The target was a DUF1795 domain-containing protein from Methanobrevibacter.

Target sequence: MSNLNTCSNEKLSFKYSDEWELEEVPLENNPDCIATLSYEDGSLLNVIAFQSEMPSLDDFKEIIEESLLNDNAEIVSSEIANVGKRQTIQIHSKISIPEIDFEMFSVVFLEEGFVYIFELRTVSDIVSKFMEIVRTIEILE

Starting minibinder sequence: RRSRLIRELIEIYDAFREDPSEEIREAFIALIRELKEEDLLDSPEVRKLILDFYALDGSLFSAARRLRR

Predicted starting complex, target first:
């Protein structure tokens, strides 16, 4: 039985194992990024939250897909699927640059006027470790 | 030399944040090739910086900007 760490603020909490390290200073180059976790292989999980008046997940999914195609990413899968009782957008994409290929796994959901994005960038096969964190998400209020 | 390359990576990241131009993206790619020649791409420290650079250039970040307007 592993010990789980908790990351929380006034809106959101999630849990992560000791395989992840919470960065002491979030990389504030994206001002909506409220947490960054690193995995032992250098992979990064960013937690992003911002206020938005999106009418639906389907509309936002279309916007995300358009943005990915404009960046020449390969969309491996893009769907709306549940994590527990929460409906989410789940996108798997591949991004290729010279010398490096990496994958992105994104879980996106809307809650009370906020968009929440959990985004993994990885060169390894660690999506199951990412989903362990995603399944612990609680929206606080 | 390792310290120099990591410092240059941070500097290119900062430059791209202020001016997301194709010129800076090309400089980033050239630096990745140099890091590969020095056998540094397996370093978790280097990987984190590279993957974080793609947060600034990432499609979800672009989509988020569109939503806030």
């Amino acid at each position: 039985m592993s010990n789980l760490n908790t990351c929380s603020n006034e809106k959101l909490s999630f849990k992560y194992s000791d395989e992840w390290e919470l960065e002491e200073v979030p990389l504030e180059n994206n001002p909506d990024c409220i947490a960054t976790l690193s995995y032992e292989d250098g992979s990064l999980l960013n937690v992003i939250a911002f206020q938005s008046e999106m009418p639906s997940l389907d509309d936002f999914k279309e916007i995300i897909e358009e943005s990915l195609l404009n960046d020449n990413a390969e969309i491996v899968s893009s769907e709306i699927a549940n994590v527990g009782k929460r409906q989410t957008i789940q996108i798997h994409s591949k991004i290729s640059i010279p010398e490096i290929d990496f994958e992105m796994f994104s879980v996106v959901f809307l809650e009370e006027g906020f968009v929440y994005i959990f985004e993994l960038r990885t060169v390894s096969d660690i999506v199951s470790k990412f989903m362990e964190i995603v399944r612990t998400i609680e929206i606080l209020e | 030399r390792r310290s120099r390359l990591i410092r240059e990576l941070i500097e290119i990241y900062d430059a791209f944040r202020e001016d997301p131009s194709e010129e800076i993206r090309e400089a980033f790619i050239a630096l990745i090739r140099e890091l590969k020649e020095e056998d540094l791409l397996d370093s978790p420290e280097v990987r984190k910086l590279i993957l974080d650079f793609y947060a600034l250039d990432g499609s979800l970040f672009s989509a988020a900007r569109r939503l806030r307007r």

All structures and binding outcomes described here were computed rather than measured.

The A64I variant was compared with the starting design, and its predicted binding was judged about equivalent. The starting design had no dependable placement on the target. The binder's new I64, in helix 4, lay against target F50 and I117, but this hydrophobic contact brought no evident advantage, and the replacement was dropped.

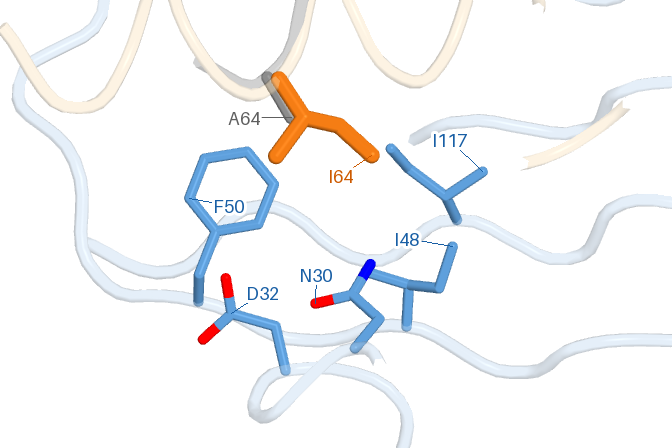
A64I beside target F50 and I117, with the old side chain gray, the new one orange and target residues blue. Throughout, dashed lines are the polar contacts of just the one model drawn; only those that persist from model to model count as bonds in the text.

Next came R68I, whose modelled binding was on par with that of the parent sequence, the best design so far. With either residue in this C-terminal loop position, the binder could not be placed reliably, so there were no contacts to interpret. The parent sequence was kept.

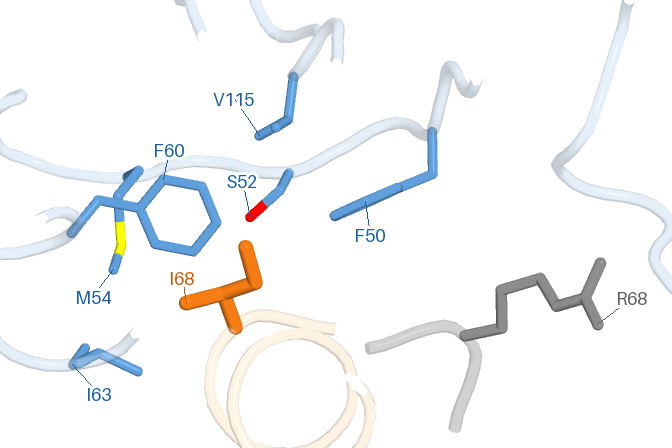
R68I near target F50, M54 and F60, with the old binder laid onto the new pose.

Together, A63L and L67Y were predicted to make the binder engage the target better. Helix 4 now had a defined position. Its L63 rested on the target helix bearing I63, I64 and S67, while its Y67 met target M54 and I63 and made a backbone hydrogen bond to S52. The larger side chains plausibly anchored the helix on this mostly hydrophobic patch, although their shares could not be separated. This variant became the parent sequence.

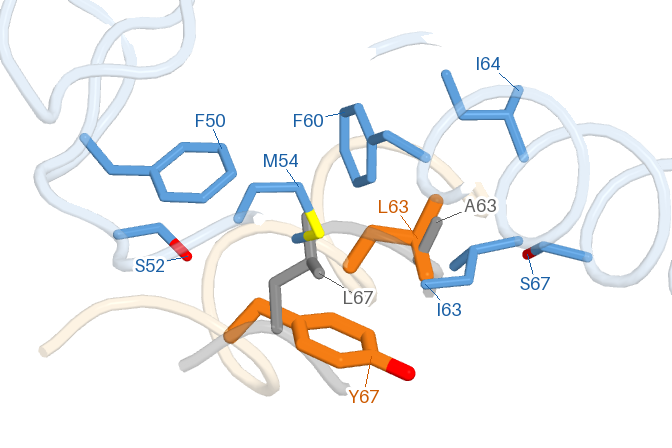
A63L and L67Y with target S52, M54, I63, I64 and S67.

The computed effect of P44S with L60Q was a reduction in binding. Binder P44, in helix 3, had touched target D41, and binder L60, in helix 4, had touched target E119. With both made polar, the placement became uncertain. Either replacement could have been responsible, and neither was kept.

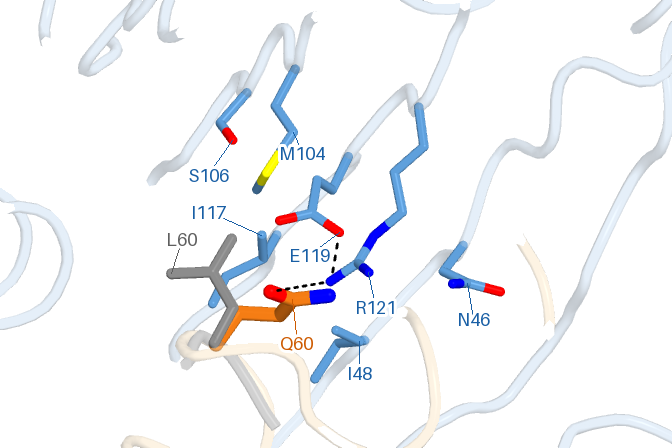
L60Q among target I48, M104, I117 and E119.

Under the R17E and L51Y variant, interaction with the target was predicted to be disfavoured. R17 in binder helix 1 had contacted target N29, and L51 in helix 3 had leaned on target F102 and R121. The variant had no reliable binding mode and was discarded. Reversing a charge near an acidic target loop, or bringing a hydroxyl into a packed site, might each have carried a cost.

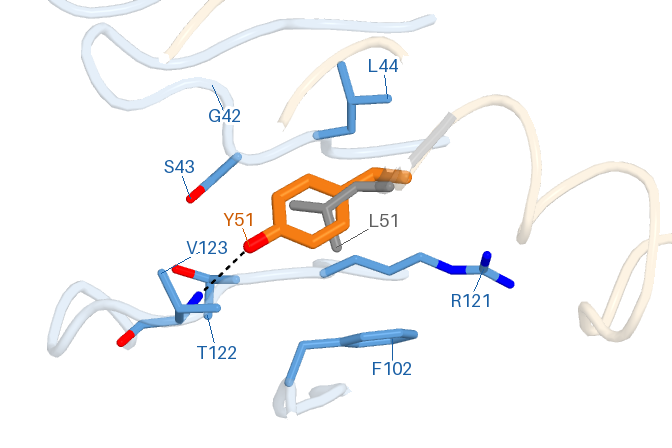
L51Y with target L44, F102 and R121.

When R68Y was set against the parent sequence, its predicted binding was judged worse. Binder R68 had lain along target F50 and formed a salt bridge with D32. Tyrosine reached target F50, S52, M54 and F60 but gave up the bridge. Binder Y67 also lost its hydrogen bond to target S52, and binder R69 its links to target Q51 and E53. The added hydrophobic contact apparently did not repay these polar losses, so arginine stayed.

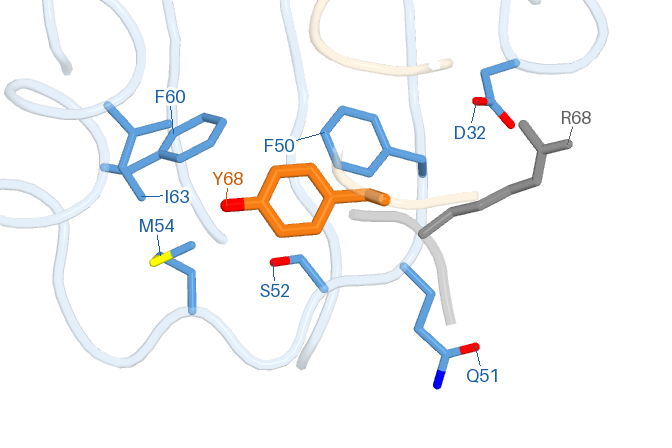
R68Y with target D32, F50, S52, M54 and F60.

For F61Y with R65M, both in helix 4, modelled binding was weaker than that of the parent sequence. Binder F61 had sat among target N30, C33, N46 and I48. Tyrosine kept only N30 of these and hydrogen-bonded to the N29 backbone, while methionine lost arginine's glancing contact with target N29 and D32. The binder's tail also lost its hydrogen bonds to target Q51 and S52, suggesting a disturbance beyond the replaced residues. The pair was not retained.

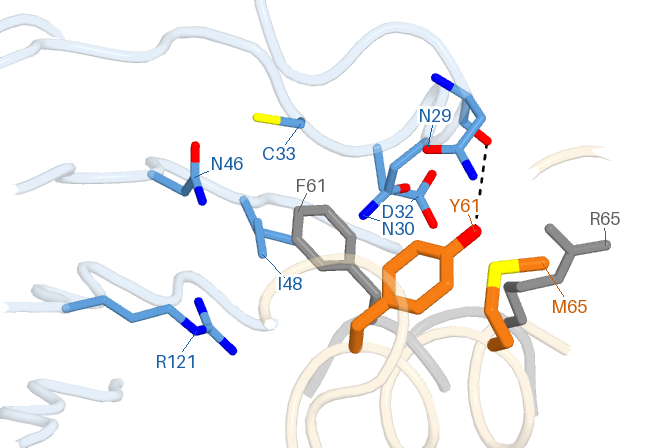
F61Y and R65M with target N29, N30, D32, C33 and I48.

R47E and Y54W, both in helix 3, were computed to make the binder associate less well. R47 had touched target V123, and Y54 had rested against target I97 and F102. Afterwards the binder had no trustworthy placement. An added negative charge facing an acidic target or an oversized ring could have explained this, and both were dropped.

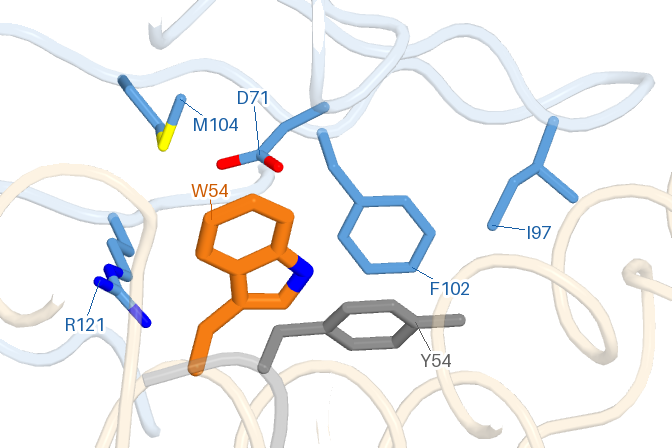
Y54W with target I97, F102 and M104.

The predicted effect of L63S was a drop in binding. Binder L63 had covered target I63, I64 and S67, and with a small polar serine there the binding mode was no longer well defined. This single replacement suggested that leucine's hydrophobic bulk helped seat helix 4, and leucine was kept.

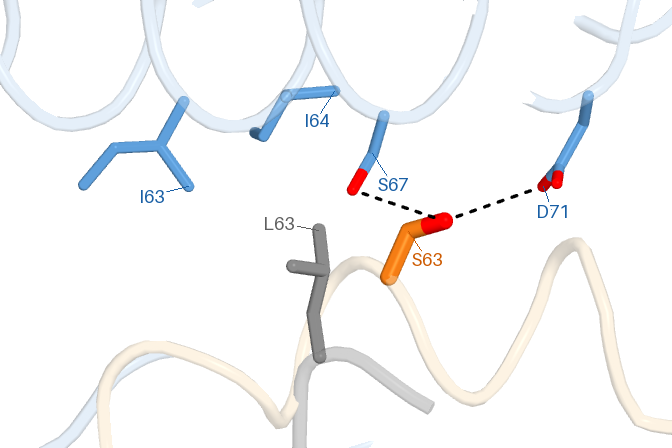
L63S facing target I63, I64 and S67.

With S62R, the modelled interaction was favoured. The serine in binder helix 4 had made no consistent contact, whereas the long, positive arginine reached target D71 and formed a salt bridge. Binder S59 also gained a hydrogen bond to the backbone of target S67, and binder L60 a contact with target I64. An idle position had apparently become a useful charge pair, and the variant became the parent sequence.

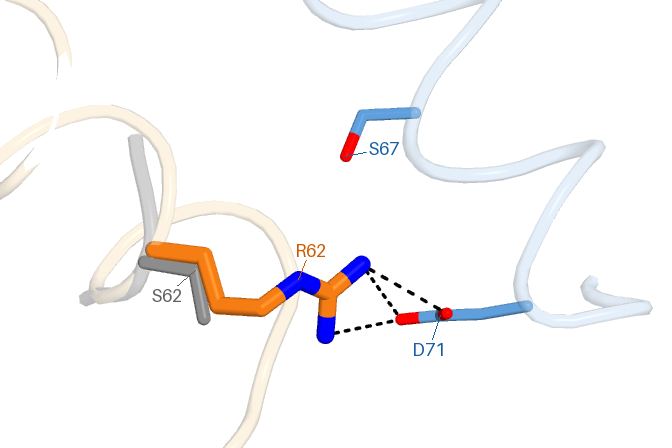
S62R with target S67 and D71.

The F61V variant was weighed against this new parent sequence, and its computed binding was judged worse. Of the target residues that phenylalanine had touched, N30, C33, N46 and I48, valine reached only N30. The lost contact may have mattered, as may the poor fit of a beta-branched residue in a helix. Phenylalanine stayed.

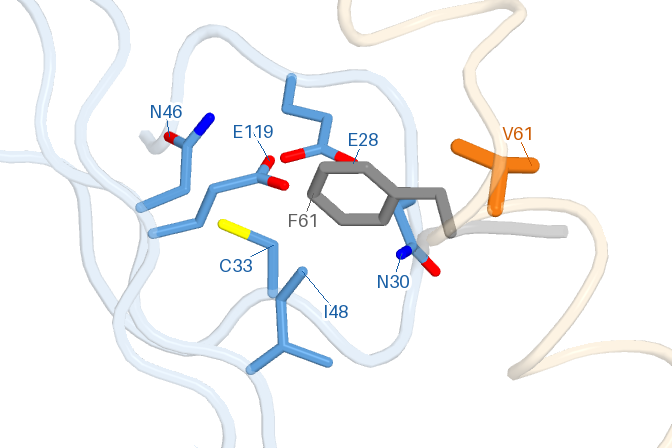
F61V with target N30, C33, N46 and I48.

In the case of Y67W, predicted binding was far weaker than that of the parent sequence. Binder Y67 had combined contact with target M54 and I63 with a backbone hydrogen bond to S52. Tryptophan left the binder without a dependable position and was rejected. Its wider double ring perhaps did not fit the space that suited tyrosine.

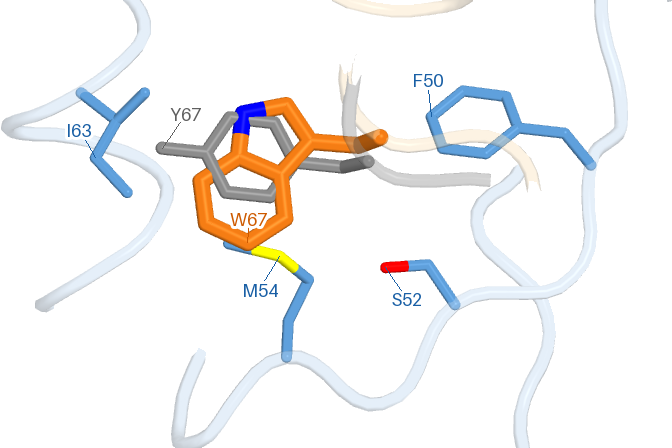
Y67W with target F50, S52, M54 and I63.

R68M was predicted to make the binder hold the target far less well. Methionine still touched target D32 but lost arginine's salt bridge to it and the contact with F50. Binder F61 and A64 also came away from target C33 and D32, respectively, and new hydrogen bonds at binder S59 did not compensate. Charge at position 68 again appeared important, and arginine was retained.

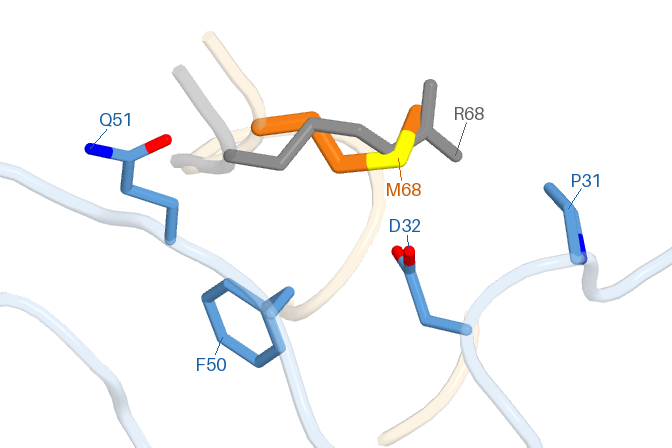
R68M with target D32 and F50.

The modelled effect of R33I with R69T was roughly neutral. In binder helix 2, isoleucine gave up arginine's contact with target E99. At the binder's C terminus, threonine preserved the main-chain hydrogen bond with target Q51 and added another bond to that residue's backbone. The changes may have offset each other or mattered little, and the parent sequence stood.

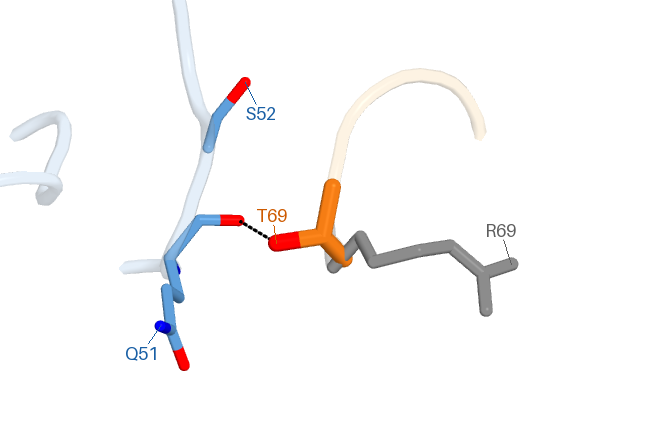
R69T with target Q51 and S52.

Under the L60A variant, the predicted interaction was favoured. Binder L60 had touched target I64, I117 and E119, and alanine kept only I117. Binder S59 also lost hydrogen bonds to target S67 and D71, and binder L63 its contact with target I63. The contacts did not explain the gain, though a smaller side chain may have relieved crowding beneath helix 4. This variant became the parent sequence.

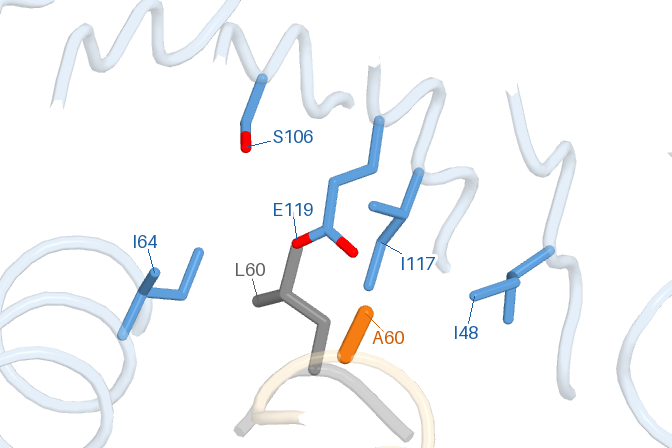
L60A with target I64, I117 and E119.

The L51F and D52E variant, altered in helix 3, was compared with that parent sequence, and its computed binding was judged better. Phenylalanine kept leucine's contacts with target F102 and R121 and extended to G42, S43, L44 and T122. Glutamate, like aspartate, touched target L44, but it lay close to the like-charged E23. Binder R47 gained target G42, while binder K48 and A55 lost target L44 and R121, respectively. The ring's broader coverage was a plausible cause, although it was never tested alone. Both replacements were carried forward.

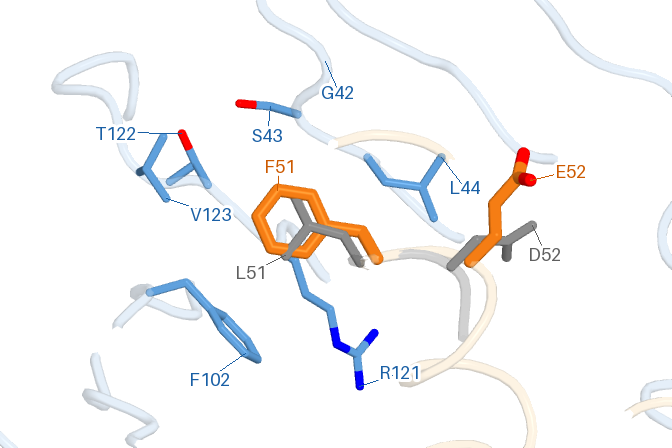
L51F and D52E with target G42, L44, F102, R121 and T122.

For F61A with R69A, predicted binding was on par with that of the parent sequence. Binder A61 only grazed target N30, losing C33 and I48. Binder A69 kept the main-chain bond with target Q51 but lost the salt bridge to E53. New contacts from binder R17 to target E28, a salt bridge, and from binder L56 to target L27 may have compensated. The ring at 61 was thus not indispensable, despite the valine result, but the parent sequence was kept.

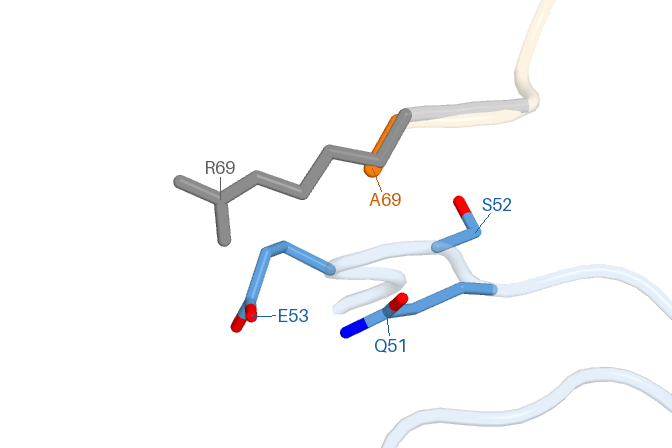
R69A with target Q51, S52 and E53.

With E18R and S59P, the binder was modelled to bind much as before. In helix 1, R18 merely brushed target N29, where glutamate had made no lasting contact. In helix 4, proline exchanged serine's hydrogen bond to target S67 for nonpolar contact with L68 and M104. Binder A60 gained a backbone hydrogen bond to target E119, while binder L63 lost target S67. These trades seemed to balance, and neither replacement was adopted.

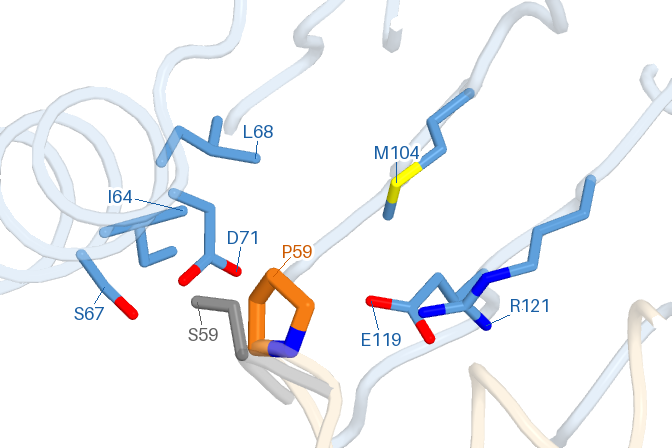
S59P with target S67, L68, M104 and E119.

The computed effect of L63F with R68W was a large reduction in binding. Binder F63 kept target S67 but lost I64, and binder W68 left target D32 and F50 for P55. The binder shifted, losing its S59 hydrogen bond to target S67 and the contacts of A60 and F61 with target I117 and C33. Either bulky ring could have displaced it, and the variant was rejected.

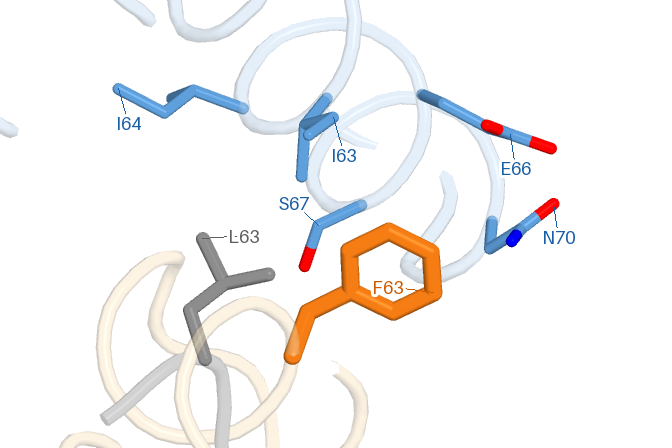
L63F with target I63, I64 and S67.

The best design overall carried L51F, D52E, L60A, S62R, A63L and L67Y. It had a well-defined modelled interface and was predicted to bind far better than the starting design.

Final sequence: RRSRLIRELIEIYDAFREDPSEEIREAFIALIRELKEEDLLDSPEVRKLIFEFYALDGSAFRLARRYRR

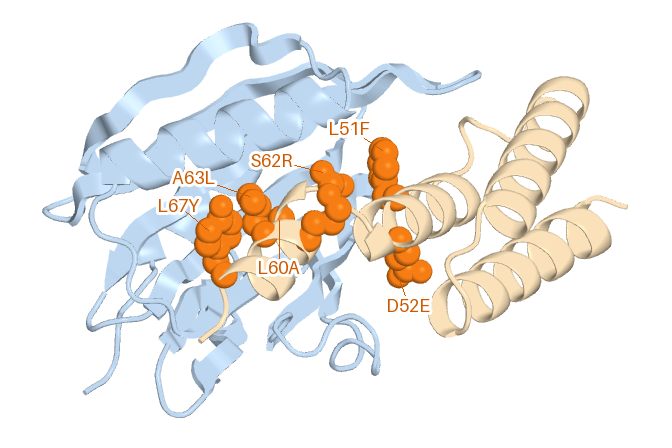
The final complex, with the target pale blue, the binder pale orange and side chains that differ from the start as orange spheres.

The predictions favoured a binder whose helices 3 and 4 offered well-fitted hydrophobic side chains, bordered by positive charges. In helix 4, they favoured leucine at 63 against target I64 and S67, tyrosine at 67 against target M54 and I63, and a small alanine at 60 over target I117. In helix 3, they favoured phenylalanine at 51, alongside glutamate at 52, spanning target L44, F102 and R121. Arginines at 62 and 68 paired with target D71 and D32. Position 69 was more tolerant, probably because it bonded to target Q51 through its main chain.

The predictions argued against serine at 63, tryptophan at 67, valine at 61 and, once the binder was seated, an uncharged residue at 68. Glutamine at 60, tyrosine at 51 or 61, tryptophan at 54, phenylalanine at 63 and glutamate at 17 or 47 were suspect only as members of unfavourable pairs.